An aspartate on a helix of the regulatory protein RecX, from Marseilleviridae, sits between two arginines of an antibody Fv, one from the heavy chain (HC) and one from the light chain (LC). RecX is our target, and the Fv is our starting binder. Every structure and binding effect described here is computed, not measured.

Target sequence: MLHKMQESLFALGFKENVISKFLQNNPEFSLESPNAEQVYKVAKKLVRQGSIERRKKRVESYQDMDSLFDDLIDTGFRQEFVAEKMGHIEFSECLAHRGSMHISLDLVEGEMTELFPLW

Starting Fv: VH: QVQLVQSGGGVVQPRRSLRLSCAASGFTLSEFSSHWVRQAPGKGLEWVAVITDFFGRTYYADSVKGRFTVSRDNSKNTLYLQMNSLRAEDTSVYYCARDGVNDYDSLVSRDYLETWGQGTLVTVSS VL: QPVLTQPPSASGSPGQRVTISCSGSSSNLEFSLVNWYQQLPGTAPKLLIYSNRRRPSGVPDRFSGSKSGTSASLAISGLQSEDEAVYYCAALDLRLGSSTVFGGGTKLTVL

In silico complex, binder last:
Amino acid sequence: MLHKMQESLFALGFKENVISKFLQNNPEFSLESPNAEQVYKVAKKLVRQGSIERRKKRVESYQDMDSLFDDLIDTGFRQEFVAEKMGHIEFSECLAHRGSMHISLDLVEGEMTELFPLW
Amino acid sequence: QVQLVQSGGGVVQPRRSLRLSCAASGFTLSEFSSHWVRQAPGKGLEWVAVITDFFGRTYYADSVKGRFTVSRDNSKNTLYLQMNSLRAEDTSVYYCARDGVNDYDSLVSRDYLETWGQGTLVTVSS
Amino acid sequence: QPVLTQPPSASGSPGQRVTISCSGSSSNLEFSLVNWYQQLPGTAPKLLIYSNRRRPSGVPDRFSGSKSGTSASLAISGLQSEDEAVYYCAALDLRLGSSTVFGGGTKLTVL
């Protein structure tokens, strides 16, 4: 069974259209059998693209979990993925001035160990 | 201009089949998730089915699973709902709808139904 | 299976403020985005509010949404006769990730 780049990114929690539009615009990353380093590199690009450039504003802390949830969805994650993960995120950590990019990278890195156990 | 135009409704006997069509213009159908939502006379909205954007995965409400099939023809930019083994309780106005995108760059899809078709009545009666 | 509960009806006089509630039968709403749809008589639903509180272009700012825990609310200020409609809340079914759950709808009457 072949694990293409798009399937790996979907397993990391990204939305189908975010993945597909990125790979259409960056076909050099549409690999048939990417390794962990290649997958993580693209995932970081998606997080950066969604967290800062799409919003044109930087958020340094969150006043409530709904605002964080909304920003993670706008970063490009699927709602059901974020909802599952939010049940494990302590609200006090959000009040500690963590931005959506930092939290998004933590989510990606957590899923990377599931997708690539030796990561 | 983004638009969904529906056709294919009518009166049909129980246990028969009917196919609904939903023609899209102003956007490429396969780039968005497309949904079917129905409304029985005098009742509320009930989600029926979805075909997801580029991957084309399909999901169904339990009430129609195994009887209904959602599909699309990208060459005609048209969404279909094949309804088999129809029952009286399937009598409804059927709407097609497209999901939305965020309001920053139109790249990230959201789970709300932004564009709706006009609705097509299906009546299942003996 | 998740259920979204709305009051079956609401009413107000022109110029007043009315709110319509939407509550989950489970903790589904705690980590979900609630959308609101307006359905005028004889027409297709129209998106009114998305992602709890965001307004699409063309929706007046007298429509606002909020969410607190497992309960969501649509507020309509400056009520007008053309606001008479059925209002539905909706949210993603988080178990499946692609299906939508609708509330039962609230019929708003402008007195």

Numbering runs sequentially along each chain, not by an antibody scheme. That aspartate is target D74, which forms an acidic stretch with D66 and D70. Elsewhere, HC CDR2 meets target F10, E16 and N17, while LC CDR1 and CDR3 cover target F69, Q79 and A83. Each mutant is built from and compared with the template, the best design so far.

## Mutant 1: HC 52 and 55

Once the HC carries T to N at position 52 and F to K at position 55, predicted affinity is far lower. In the template, HC T52 hydrogen-bonds to target E16, and HC F55 rests against target Q6, F10 and E16. The mutant cannot be placed reliably on the target. Lysine might seem a good partner for glutamate, but it probably replaces an aromatic face poorly. Either mutation could be responsible, and neither is kept.

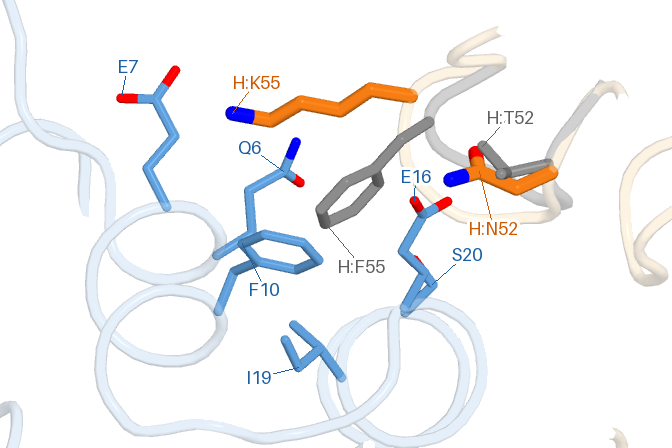
HC T to N at position 52 and F to K at position 55 are overlaid on the template's pose near target Q6, F10 and E16, with old side chains gray, new ones orange and target residues blue. Dashes in these pictures mark polar contacts in a single prediction; the description keeps to bonds found in a majority of the models.

## Mutant 2: HC 56 and LC 32

The sequence containing G to Y at HC position 56 and S to N at LC position 32 is predicted to bind more loosely. Both original residues only graze the target. LC N32 gains a hydrogen bond to target Q79, but HC Y56 finds no lasting partner, and HC S109 loses its backbone hydrogen bond to target K15. One new bond may not repay disturbances elsewhere. The template stands.

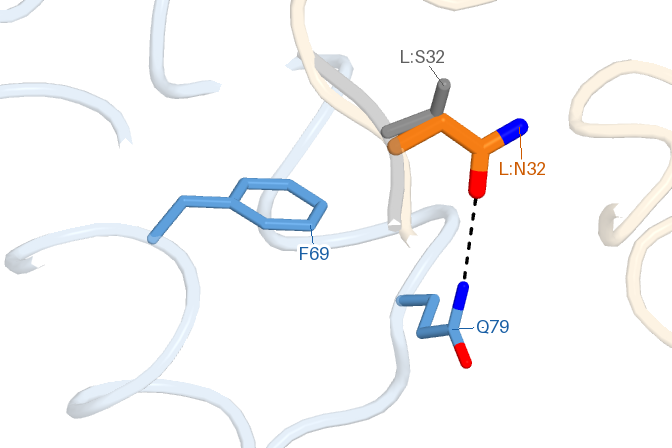
LC S to N at position 32 is shown with target F69 and Q79.

## Mutant 3: HC 110 and LC 97

The binder with R to A at HC position 110 and G to R at LC position 97 is expected to bind far less avidly than the template. HC R110 forms salt bridges with target D70 and D74, which alanine cannot do, while LC G97 merely brushes target E80. The mutant's binding mode is unresolved. Lost charge pairing is a plausible cause, though the pair of mutations leaves this open. Both are dropped.

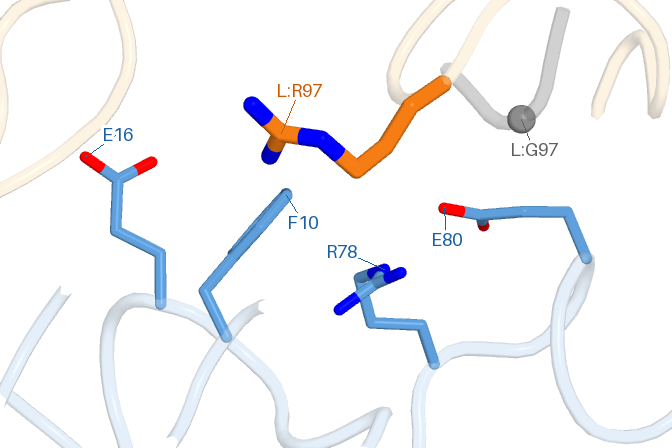
LC G to R at position 97 is shown with target F10, E16, R78 and E80.

## Mutant 4: HC 108 and LC 52

With V to Y at HC position 108 and N to E at LC position 52 in the sequence, computed affinity falls steeply. HC V108 nestles among target K15, V18, R54 and D74, and LC N52 lies just within reach of target D66. No trustworthy complex emerges for the mutant. Tyrosine may crowd the valine's niche, and glutamate may be repelled by the acidic stretch. The starting Fv remains the template.

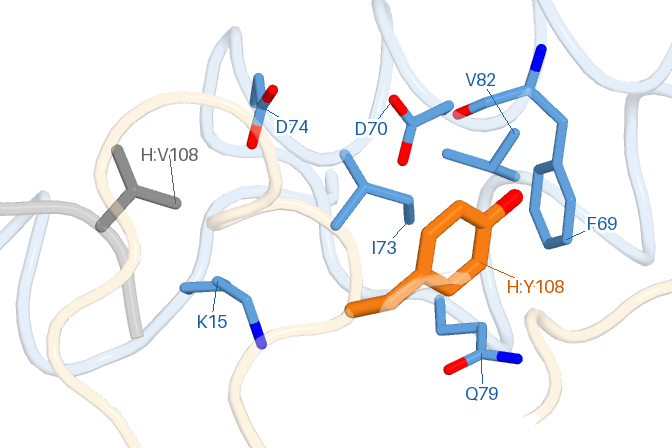
HC V to Y at position 108 is overlaid on the template's pose near target K15, I73 and D74.

## Mutant 5: HC 55 and 102

The sequence containing F to W at HC position 55 and N to S at HC position 102 binds more tightly in the model. HC W55 retains the phenylalanine's partners, target Q6, F10 and E16, and also reaches I19. A hydrogen bond to target S20 replaces the backbone bond to E16, while HC R57 loses touch with target F10. HC S102 hydrogen-bonds to target D74, which the asparagine only skimmed. Tryptophan's larger ring and NH donor may help, as may serine's hydroxyl. Both mutations enter the template.

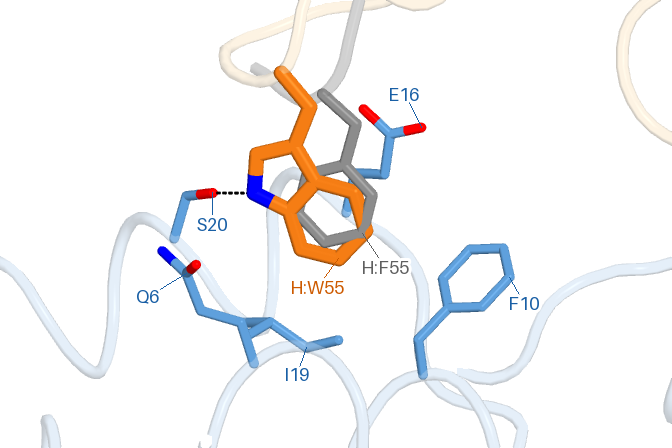
HC F to W at position 55 is shown with target Q6, F10, E16, I19 and S20.

## Mutant 6: LC 94

The binder with L to I at LC position 94 is predicted to bind less avidly than the template. Leucine lies against target Q79, E80 and A83, whereas isoleucine keeps only a faint contact with A83. The two are equal in size, so shape is the likely issue: isoleucine branches closer to the backbone. Leucine stays.

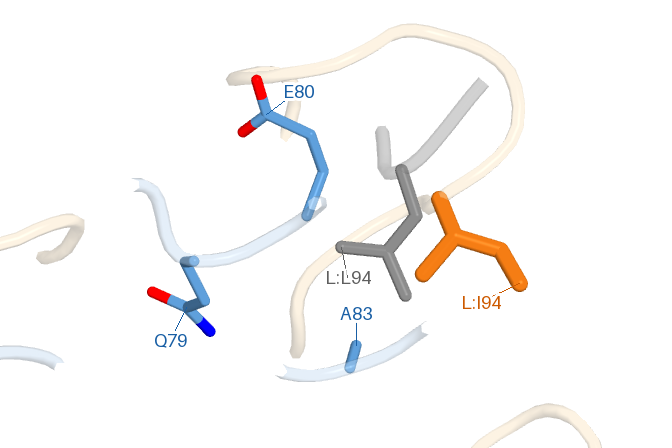
LC L to I at position 94 is shown with target Q79, E80 and A83.

## Mutant 7: LC 54

Once R to K at LC position 54 is in the sequence, predicted affinity is about unchanged. Arginine pairs with target D70 and D74, and lysine with D70 alone. HC D105 also loses its salt bridge to target R54, which suggests that neither missing bridge contributes much. The template keeps its arginine.

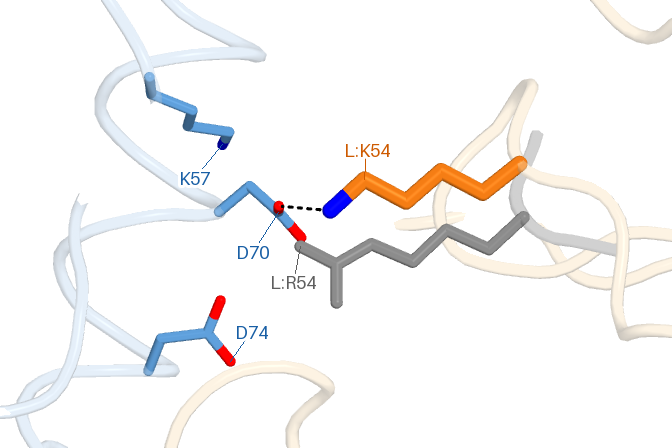
LC R to K at position 54 is shown with target K57, D70 and D74.

## Mutant 8: HC 52

The sequence containing T to P at HC position 52 is computed to bind far more loosely. Proline lacks the hydroxyl that threonine offers target E16, and its ring may distort the loop. Without a dependable model of this complex, we cannot tell these effects apart. Threonine is retained.

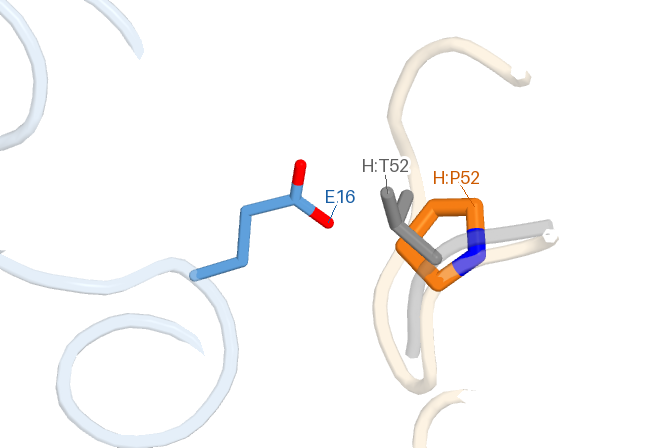
HC T to P at position 52 is overlaid on the template's pose beside target E16.

## Mutant 9: HC 110

The binder with R to Y at HC position 110 is expected to bind far less avidly than the template. Arginine leans on target I73 while pairing with D70 and D74; the tyrosine mutant has no clear placement. This single mutation isolates the position and suggests that bulk and a hydroxyl cannot stand in for positive charge. Arginine stays.

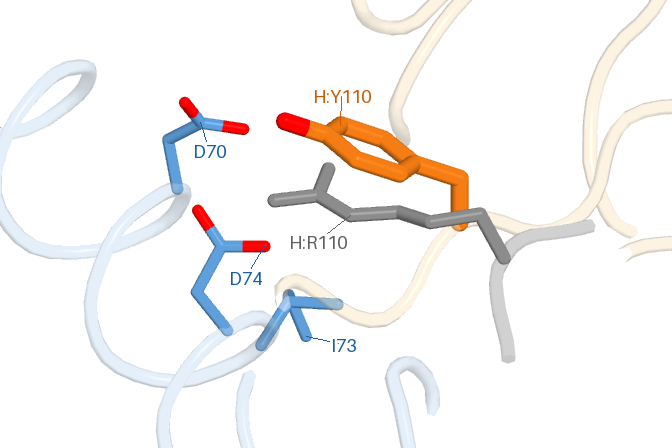
HC R to Y at position 110 is overlaid on the template's pose near target D70, I73 and D74.

## Mutant 10: HC 55 and LC 54

Once W to F at HC position 55 joins R to K at LC position 54, modelled affinity is lower. HC F55 contacts target Q6 and E16 but gives up F10, I19 and S20. LC K54 again pairs only with target D70, and HC R57 gains a salt bridge to target E16. Because the lysine alone makes little difference, the decline probably reflects the missing tryptophan. Neither mutation is adopted.

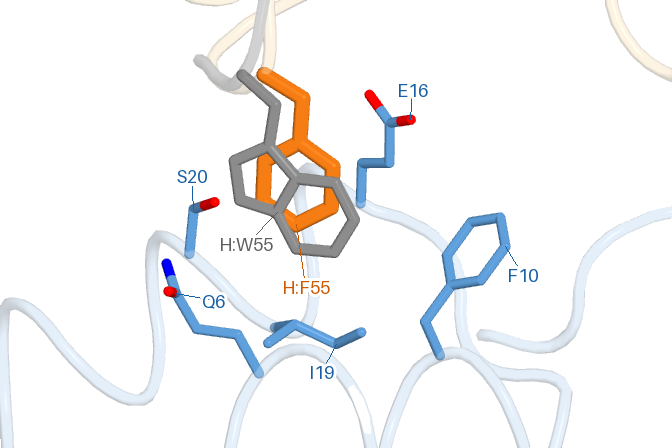
HC W to F at position 55 is shown with target Q6, F10, E16, I19 and S20.

## Mutant 11: HC 104 and 109

The sequence containing Y to G at HC position 104 and S to V at HC position 109 is predicted to bind about as tightly as the template. Tyrosine's contact with target R55 gives way to a glancing one between glycine and target E53. Valine preserves serine's backbone hydrogen bond to target K15, which needs no hydroxyl, and adds packing and a backbone bond at N17. Both positions may be tolerant, or a gain may offset a loss. The template is unchanged.

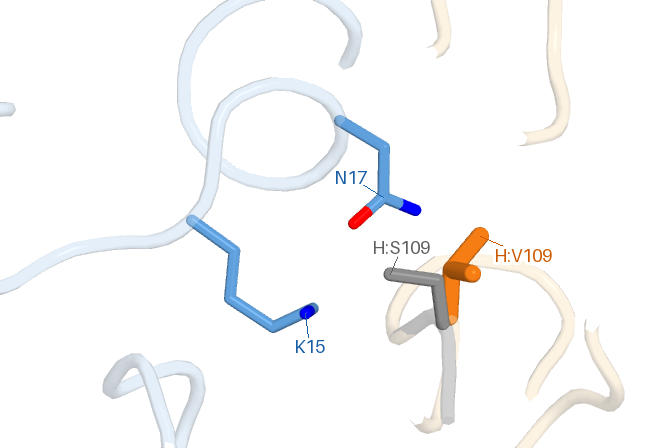
HC S to V at position 109 is shown with target K15 and N17.

## Mutant 12: LC 31 and 94

The binder with F to D at LC position 31 and L to A at LC position 94 should, by prediction, bind far less avidly. In the template, LC F31 covers target F69, A83 and M86, with LC L94 also against A83. The mutant yields no credible arrangement. A charged aspartate and a short alanine probably cover this nonpolar patch poorly, although their separate costs are unknown. Both are discarded.

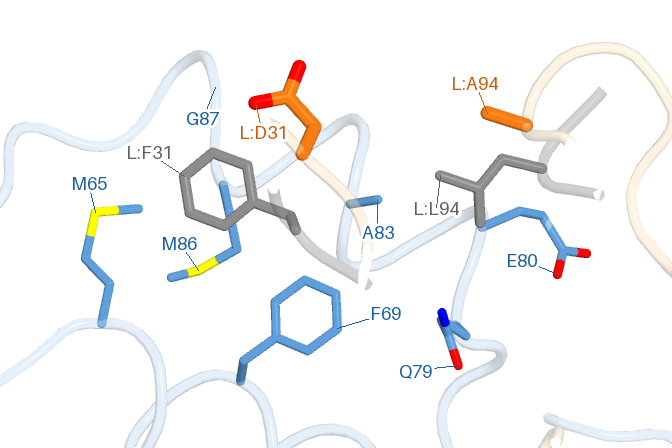
LC F to D at position 31 and L to A at position 94 are shown with target F69, Q79, A83 and M86.

## Mutant 13: HC 105

Once D to N at HC position 105 is in the sequence, predicted affinity is higher. Aspartate forms a salt bridge with target R54; asparagine instead settles against target E53 and hydrogen-bonds to the backbone of D74. A neutral amide that can donate a hydrogen bond likely suits these acidic neighbours better. Farther away, HC W55 reaches target L2, and HC R57 engages target F10 and E16. This mutant becomes the template.

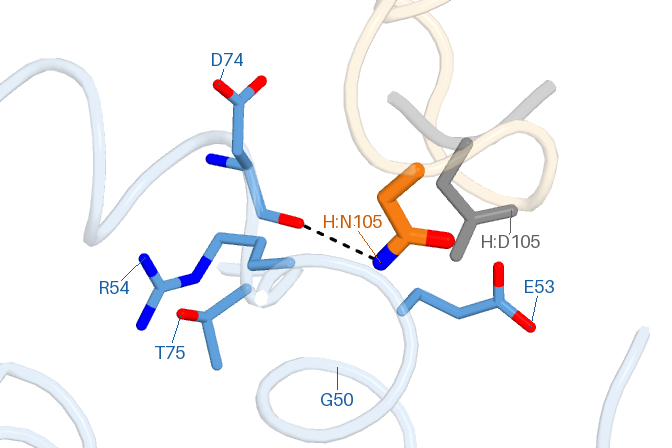
HC D to N at position 105 is shown with target E53, R54 and D74.

## Mutant 14: HC 111 and LC 33

The sequence containing D to N at HC position 111 and L to D at LC position 33 is computed to bind far more loosely. HC position 111 hardly meets target Q79 with either residue. LC L33, however, fits against target F69, I73 and Q79, and aspartate trades that packing for a negative charge near target D70. The LC mutation is thus the likelier cause, though it is not tested alone. Neither is kept.

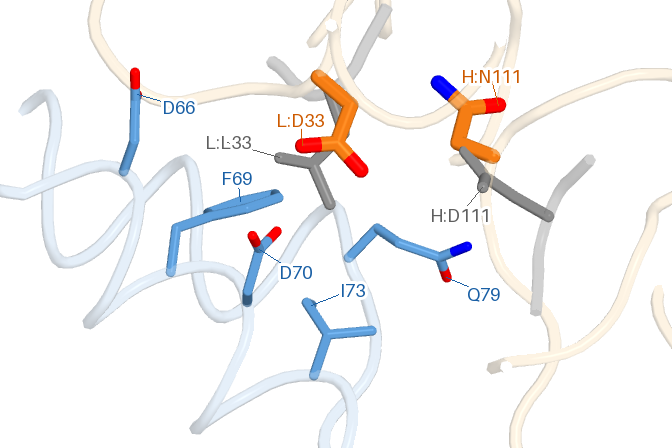
LC L to D at position 33 and HC D to N at position 111 are shown with target F69, D70, I73 and Q79.

## The resulting Fv

The best design is mutant 13, whose HC carries F to W at position 55, N to S at position 102 and D to N at position 105. It is predicted to bind far better than the starting Fv, with moderate confidence in the modelled interface.

Final Fv: VH: QVQLVQSGGGVVQPRRSLRLSCAASGFTLSEFSSHWVRQAPGKGLEWVAVITDFWGRTYYADSVKGRFTVSRDNSKNTLYLQMNSLRAEDTSVYYCARDGVSDYNSLVSRDYLETWGQGTLVTVSS VL: QPVLTQPPSASGSPGQRVTISCSGSSSNLEFSLVNWYQQLPGTAPKLLIYSNRRRPSGVPDRFSGSKSGTSASLAISGLQSEDEAVYYCAALDLRLGSSTVFGGGTKLTVL

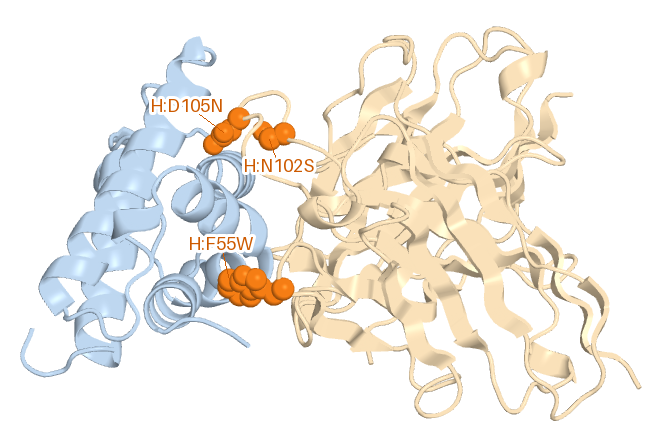
The final complex shows the target in pale blue and the binder in pale orange, with side chains that differ from the start as orange spheres.

The predictions favor positive charge facing the target's acidic stretch, above all arginine at HC 110 against target D70 and D74, while LC 54 accepts arginine or lysine. Nearby they favor neutral hydrogen-bond donors: asparagine at HC 105 and possibly serine at HC 102, which is never tested alone. Around target F10 and E16, they prefer tryptophan at HC 55 and threonine at HC 52. Over target F69, I73, A83 and M86, they support keeping nonpolar LC F31, L33 and L94.

The changes to avoid, on these predictions, are proline at HC 52, tyrosine at HC 110 and isoleucine at LC 94. With less certainty, the paired mutations also argue against lysine at HC 55, bulky rings at HC 56 or 108, and acidic side chains at LC 31, 33 or 52.